A loop rich in glycine offers a binder little to grip except backbone. This site on an acylphosphatase from Actinomycetes sets such a loop beside a helix bearing an arginine and a phenylalanine, so polar backbone, a positive charge and an aromatic ring all have to be accommodated within one small patch.

The target sequence is: MIDVIRRRALVSGVVQGVGFRFSTEGEADRIGVAGFVRNLPDGRVEVEVEGEPHDIEKLLTWLRDGGPSSARVDSVEIDEQDPTGASDFETR

The starting binder, a nanobody, is: QVQLQESGGGLVQAGGSLRLSCAASAALSDITVIGWYRQAPGKERAAAAAAFNNGTIFAADSVKGRFTISRDNAKNTVYLQMNSLKPEDTAVYYCAAEVLSERGPDYWGQGTQVTVSS

Here is the predicted structure of the unmutated complex.
Amino acid sequence: MIDVIRRRALVSGVVQGVGFRFSTEGEADRIGVAGFVRNLPDGRVEVEVEGEPHDIEKLLTWLRDGGPSSARVDSVEIDEQDPTGASDFETR
Amino acid sequence: QVQLQESGGGLVQAGGSLRLSCAASAALSDITVIGWYRQAPGKERAAAAAAFNNGTIFAADSVKGRFTISRDNAKNTVYLQMNSLKPEDTAVYYCAAEVLSERGPDYWGQGTQVTVSS
């Protein structure tokens, strides 16, 4: 039985205008997780990811480690979400 | 403010090629990243390929080896060369740009339709 979880990450720092969304899409594709990434009006980036727990942890670790080299990640706030059945990773 | 204008979309048979163009109203060196998203029928937009002003290139796994992004700084234009096209590549392709100095909205083109027939 495959356990599917969903997490929401709010990423703060110099994270908009640096290609964060393009890079997160690439990382999500490589790992094989679903969800979305978008810029928030307050300057943060929101990432929701859905998939198997160890795959989710790979994506979240990448965010905590600074994401793309073009960004400066100051903090990542993580919340639990109910799975939605997402099959794709999107940029919003 | 940056204005983006796409061109080059159309109908092509599977295995064929198309080249998309995106003309920017600002110097490409002033744009942190410029590239292409695509939205297939029934799907949300997803990143396809992008060029960073530091020389880094992004390409989604689904298009690696088939799509090549390039820049012409003299014309302030970014090109997406799409080879070995598949029906799955059918989508509206949007040029998009990000500028570091702004927290406001991203810059987007109007989109250009690419249809790949079998």

Every structure and every effect on binding described here is computed, and none is measured. Residues are numbered sequentially along each chain, without an antibody numbering scheme. Each new design is made from the best so far, called the working design, and compared with it.

Introducing T32->Q, G35->F and D106->Q into the binder greatly decreases its predicted affinity. In the starting design, T32 hydrogen-bonds to the backbone of target G17, G35 grazes target F22, and D106 forms a salt bridge with target R21. The variant has no reliable pose. A lost charge pair or crowding by the new ring could each be responsible.

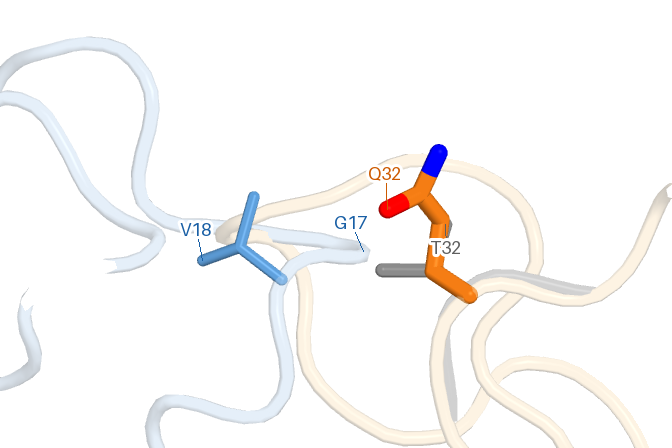
T32->Q is laid onto the starting pose, with the old side chain gray, the new one orange and target G17 and V18 blue. The close-ups each come from a single predicted structure, whose polar contacts are dashed; some don't hold up in repeat predictions, and the text doesn't count them.

For the T32->H, V33->N and F58->Y variant, the computed verdict is a badly impaired binder. Binder V33 and F58 both rest against target F22 beforehand. The replacements make that ring's surroundings more polar, which may be costly, although the new complex is too uncertain to show it.

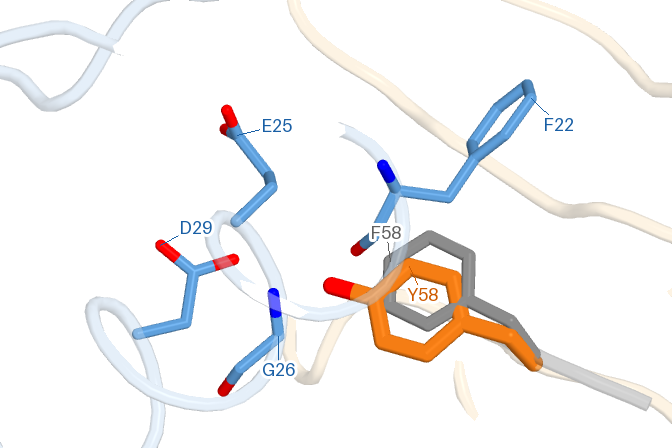
F58->Y is laid onto the starting pose beside target F22, E25, G26 and D29.

The binder with A50->L, E98->W and D106->F is a far weaker predicted hit than the working design. Binder E98 hydrogen-bonds to the backbone of target G17, V18 and G19, and joins binder D106 in pairing with target R21. Aromatic rings cannot reproduce that carboxylate chemistry, a plausible reason why no dependable pose emerges.

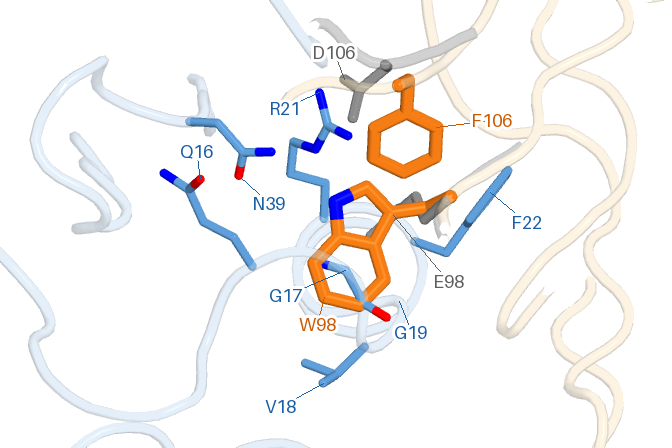
E98->W and D106->F are laid onto the starting pose near target G17, V18, G19 and R21.

Together, E98->D, R103->L and D106->K are expected to weaken binding sharply. Binder R103 only brushes target G43, so the acids are the likelier cause. Aspartate at 98 keeps the charge but shortens its reach, while lysine at 106 would bring a like charge toward target R21. The new contacts cannot be assigned with confidence.

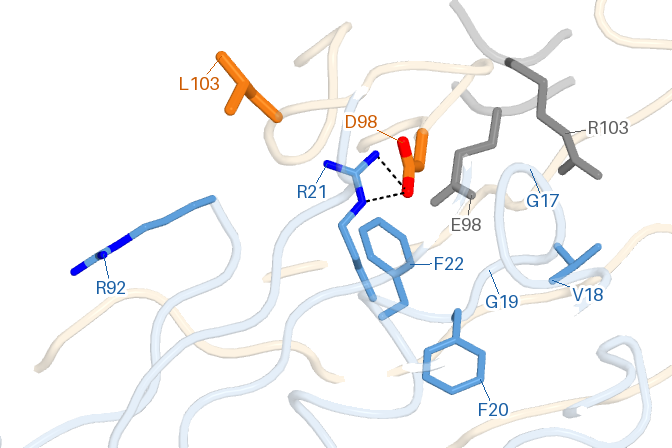
E98->D and R103->L are shown with target G17 through F22 and R92.

With A50->D, F58->E and E98->M on the binder, modelled binding is far down against the working design. Binder A50 and F58 had given target F22 nonpolar neighbours. Burying acids there would mean stripping away their water, and methionine gives up the salt bridge at 98. Either could explain why the variant finds no clear placement.

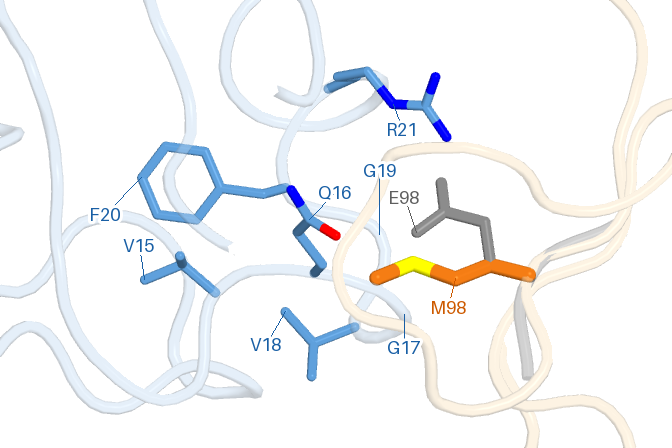
E98->M is laid onto the starting pose beside target V15 through R21.

Introducing F58->Y, L100->Q and D106->L decreases predicted affinity. Binder F58 lies against target F22, E25 and G26, whereas L100 merely skims the target loop. The variant's pose is uncertain, but leucine at 106 cannot form a salt bridge with target R21. The starting sequence remains the working design.

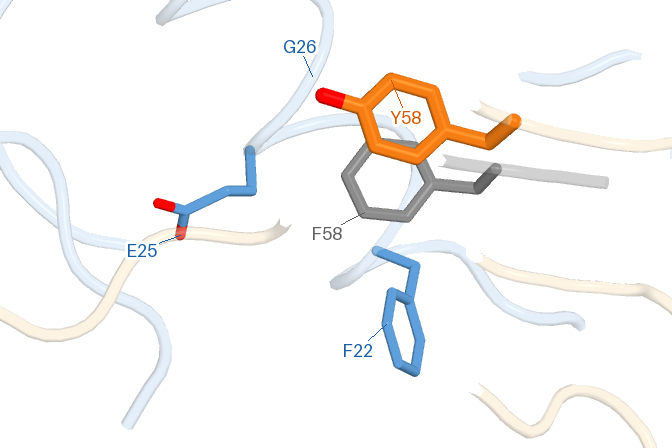
F58->Y is shown with target F22, E25 and G26.

For the F52->W variant, the computed verdict is an improved binder. The phenylalanine in CDR2 touches target G19. Tryptophan keeps that contact, reaches target F22 and hydrogen-bonds to the backbone of target V18. Its larger ring carries an NH donor, which appears to suit a spot where nonpolar surface meets exposed backbone. W52 is carried forward.

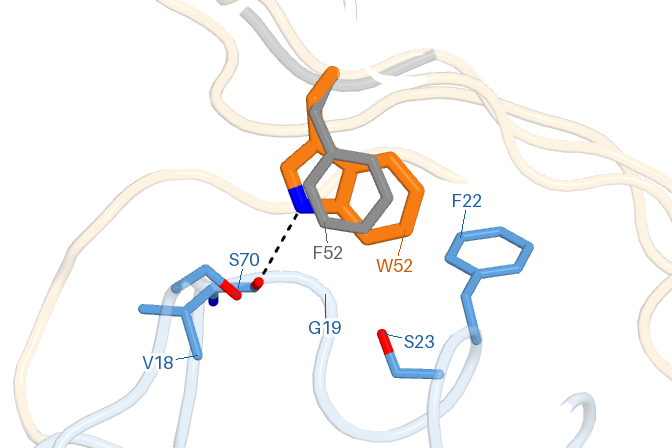
F52->W is shown with target V18, G19, F22, S23 and S70.

The binder with N54->D, L100->A, G104->A and P105->K is a stronger predicted hit than the working design. Positions 54 and 105 make no lasting target contact before or after. Alanine at 100 trims an already marginal contact, and the backbone of A104 gains a hydrogen bond to target Q16, while binder R103 leaves target D42. CDR3 may be settling differently, but no single replacement can take the credit. All four are kept.

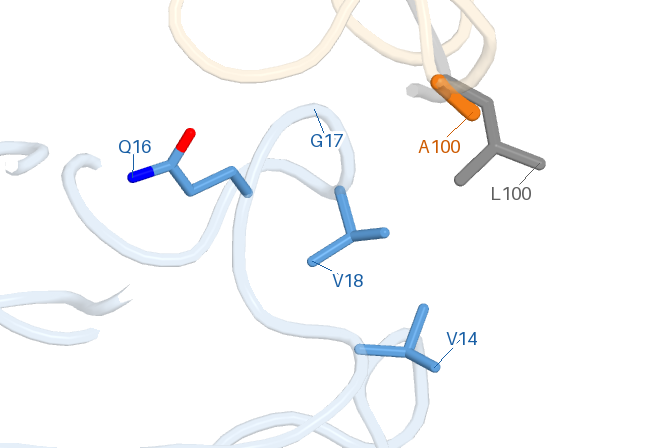
L100->A is shown with target V14, Q16, G17 and V18.

V33->F, F58->M and R103->P are together expected to improve binding. F33 meets the same target residues as valine, G19 and F22, with a broader surface. M58 stays on target F22 and trades G26 for S23, and P103 sits more closely against target Q16 than arginine did. Better packing may outweigh what is lost: the hydrogen bonds from binder T32 to target G17 and from binder R45 to target T91, and the contact of W52 with target F22. This becomes the working design.

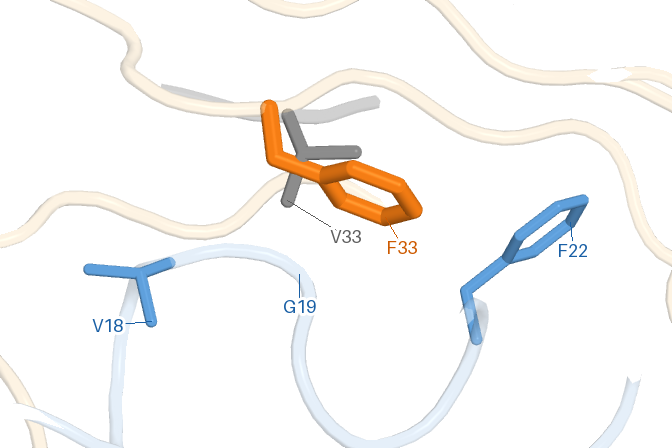
V33->F is shown with target V18, G19 and F22.

With M58->L, A100->N and D106->Y, modelled binding falls well below that of the working design. L58 holds target F22 but lets go of S23, and N100 loses the backbone hydrogen bond that A100 had come to make with target G17. Y106 lies against target R21 and T91 without a salt bridge. Touching the arginine seems a poor substitute for pairing with its charge, though the other losses may contribute.

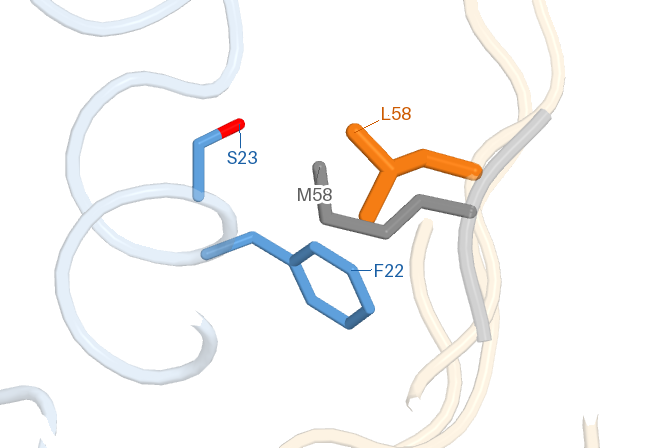
M58->L is shown with target F22 and S23.

Introducing T32->L, F33->T and E98->Y greatly lowers predicted affinity. Threonine offers much less surface than F33 for covering target G19 and F22. Tyrosine removes the carboxylate with which E98 engages target R21 and the backbone of V18 and G19. Both are reasonable suspects, but there is no trustworthy pose to inspect.

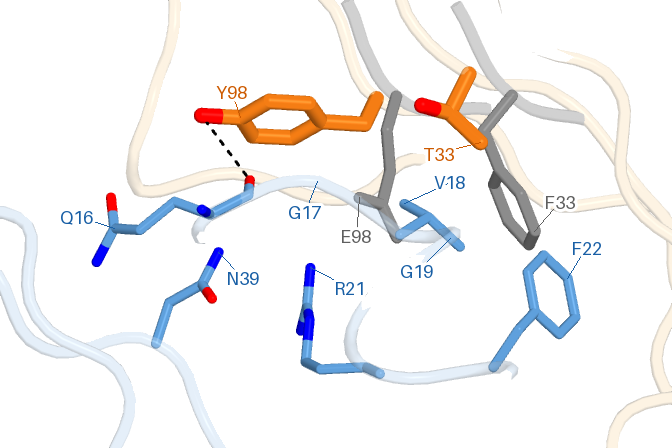
E98->Y and F33->T are shown with target G17, V18, G19, R21 and F22.

For the A50->M, P103->G and D106->P variant, the computed verdict is a severely impaired binder. Methionine may overfill the space where A50 meets target F22, glycine removes the ring that rests on target Q16, and proline cannot pair with target R21. Moving a proline could also reshape CDR3, though the bound arrangement is unresolved.

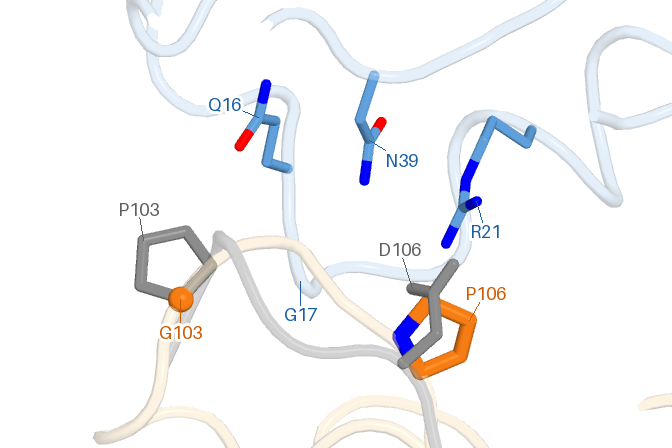
D106->P and P103->G are laid onto the working design's pose near target Q16, G17, R21 and N39.

The binder with T32->G, F33->L, V99->I and P103->A is a much weaker predicted hit than the working design. V99 hardly reaches the target, but T32, F33 and P103 between them cover target Q16, V18, G19 and F22, and each becomes smaller. No convincing pose remains even with binder E98 and D106 intact, which suggests that those acids are not sufficient alone.

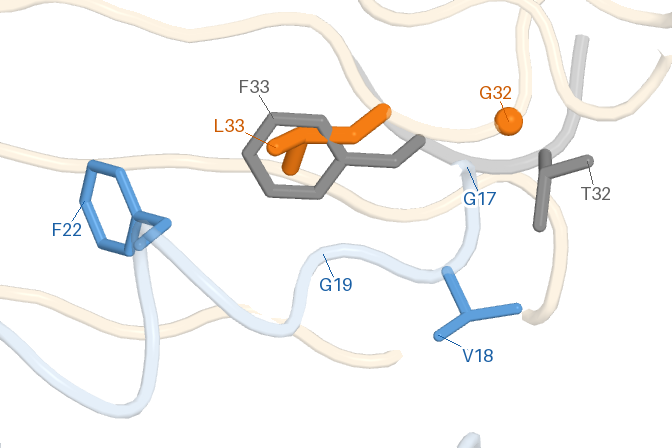
F33->L and T32->G are shown with target G17, V18, G19 and F22.

D106->Q alone is expected to weaken binding. The salt bridge with target R21 fades to a glancing contact. Elsewhere, binder Y37 and E44 lose their contacts with target T91 and E90, and a backbone hydrogen bond to target G17 shifts from binder A100 to P103. This design isolates position 106, and since glutamine is still polar, the missing negative charge is the likely cause.

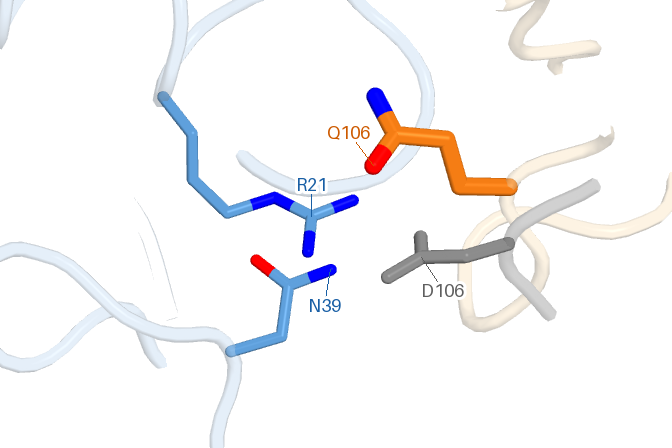
D106->Q is shown with target R21 and N39.

With W52->L, V99->N and P103->S, modelled binding is up against the working design. L52 rests on target V18, giving up tryptophan's contact with G19 and its hydrogen bonds to V18 and S70. N99 has no persistent contact, and position 103 moves from target Q16 to P41. Binder T32 regains its hydrogen bond to target G17, and binder F33 and M58 extend to target G17 and G19 respectively, although E98 loses its bond to target V18. The gain may come from a general reseating, so it does not show that leucine alone beats tryptophan. All three replacements are kept.

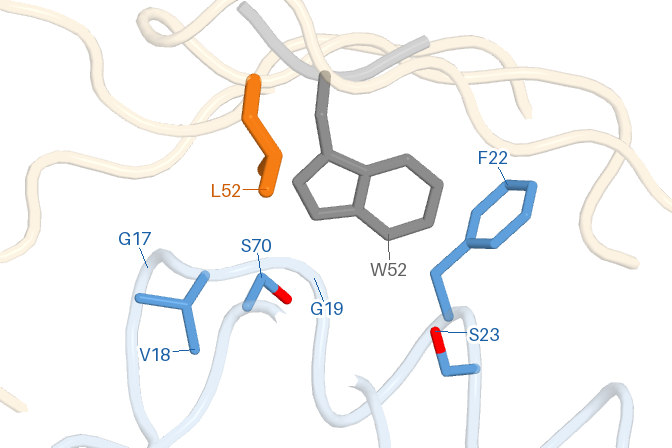
W52->L is shown with target G17, V18, G19, F22, S23 and S70.

Introducing F33->K sharply decreases predicted affinity. The phenylalanine lies across target G17, G19 and F22, and with lysine the binder can no longer be placed reliably. As the sole replacement, it accounts for the loss. A flat ring probably fits well over glycines and beside another ring, whereas lysine brings a flexible chain and a positive charge near target R21.

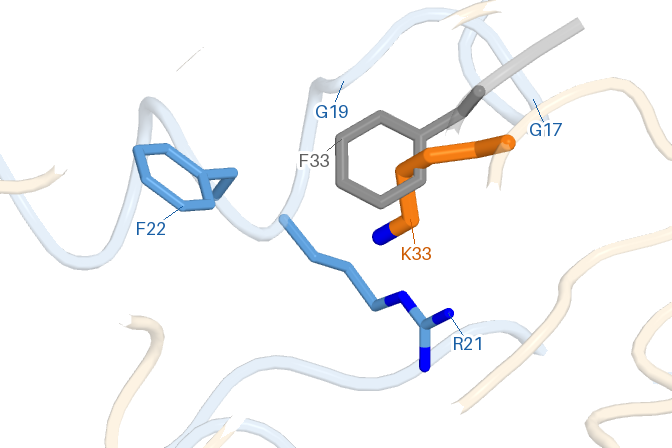
F33->K is shown with target G17, G19, R21 and F22.

For the A50->M, L52->E and D106->V variant, the computed verdict is a much poorer binder. The replacements add bulk where A50 meets target F22, put a charge where L52 meets target V18, and remove an acid paired with target R21. Without a credible pose, their shares of the loss remain unknown.

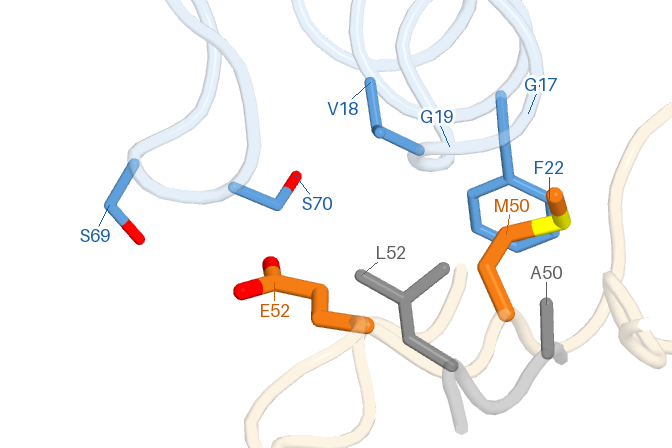
L52->E and A50->M are laid onto the working design's pose near target V18, G19, F22 and S70.

The binder with T32->V, L52->V, E102->V and D106->E is a far weaker predicted hit than the working design. Valine lacks the hydroxyl of T32, which hydrogen-bonds to target G17, and has less reach than L52 toward target V18. E102 only grazes target Q16. Glutamate keeps the charge at 106 but lengthens the side chain, so geometry may matter too, though the pose is uncertain and nothing is isolated.

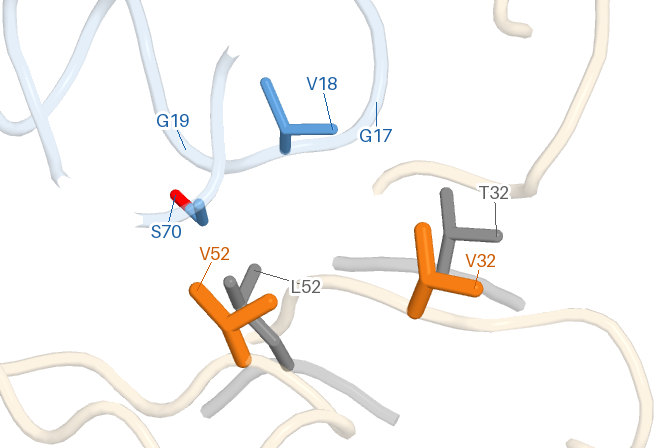
L52->V and T32->V are shown with target G17, V18, G19 and S70.

The best design overall carries V33->F, F52->L, N54->D, F58->M, V99->N, L100->A, R103->S, G104->A and P105->K. It is predicted to bind far better than the start, and its interface is modelled with confidence.

Its sequence is: QVQLQESGGGLVQAGGSLRLSCAASAALSDITFIGWYRQAPGKERAAAAAALNDGTIMAADSVKGRFTISRDNAKNTVYLQMNSLKPEDTAVYYCAAENASESAKDYWGQGTQVTVSS

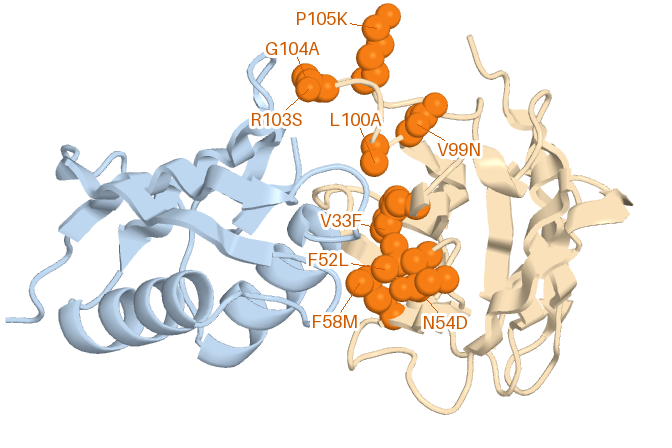
The final complex shows the target in pale blue and the binder in pale orange, with side chains that differ from the start as orange spheres.

Against this target, the predictions favor acids in CDR3 facing target R21. Binder E98 pairs with that arginine and hydrogen-bonds to target G17 and N39, while D106 adds its own salt bridge. Every design that replaces either one fares worse, even with another acid, although only position 106 is tested alone.

They also favor nonpolar cover for target F22 and the neighbouring loop: an aromatic ring at binder 33, a small residue at 50 and hydrophobic side chains at 52 and 58, supported by framework Y37 and A47. Position 52 allows some latitude, since both tryptophan and leucine appear in improved designs. Around this core, binder T32 and the backbone of A104 supply hydrogen bonds, and S103 and A104 lie against target P41.

The clearest things to avoid, by these predictions, are lysine at 33 and loss of the aspartate at 106. Charges at 50, 52 or 58 and extra bulk at 50 also look unfavorable, though that evidence comes only from combined replacements.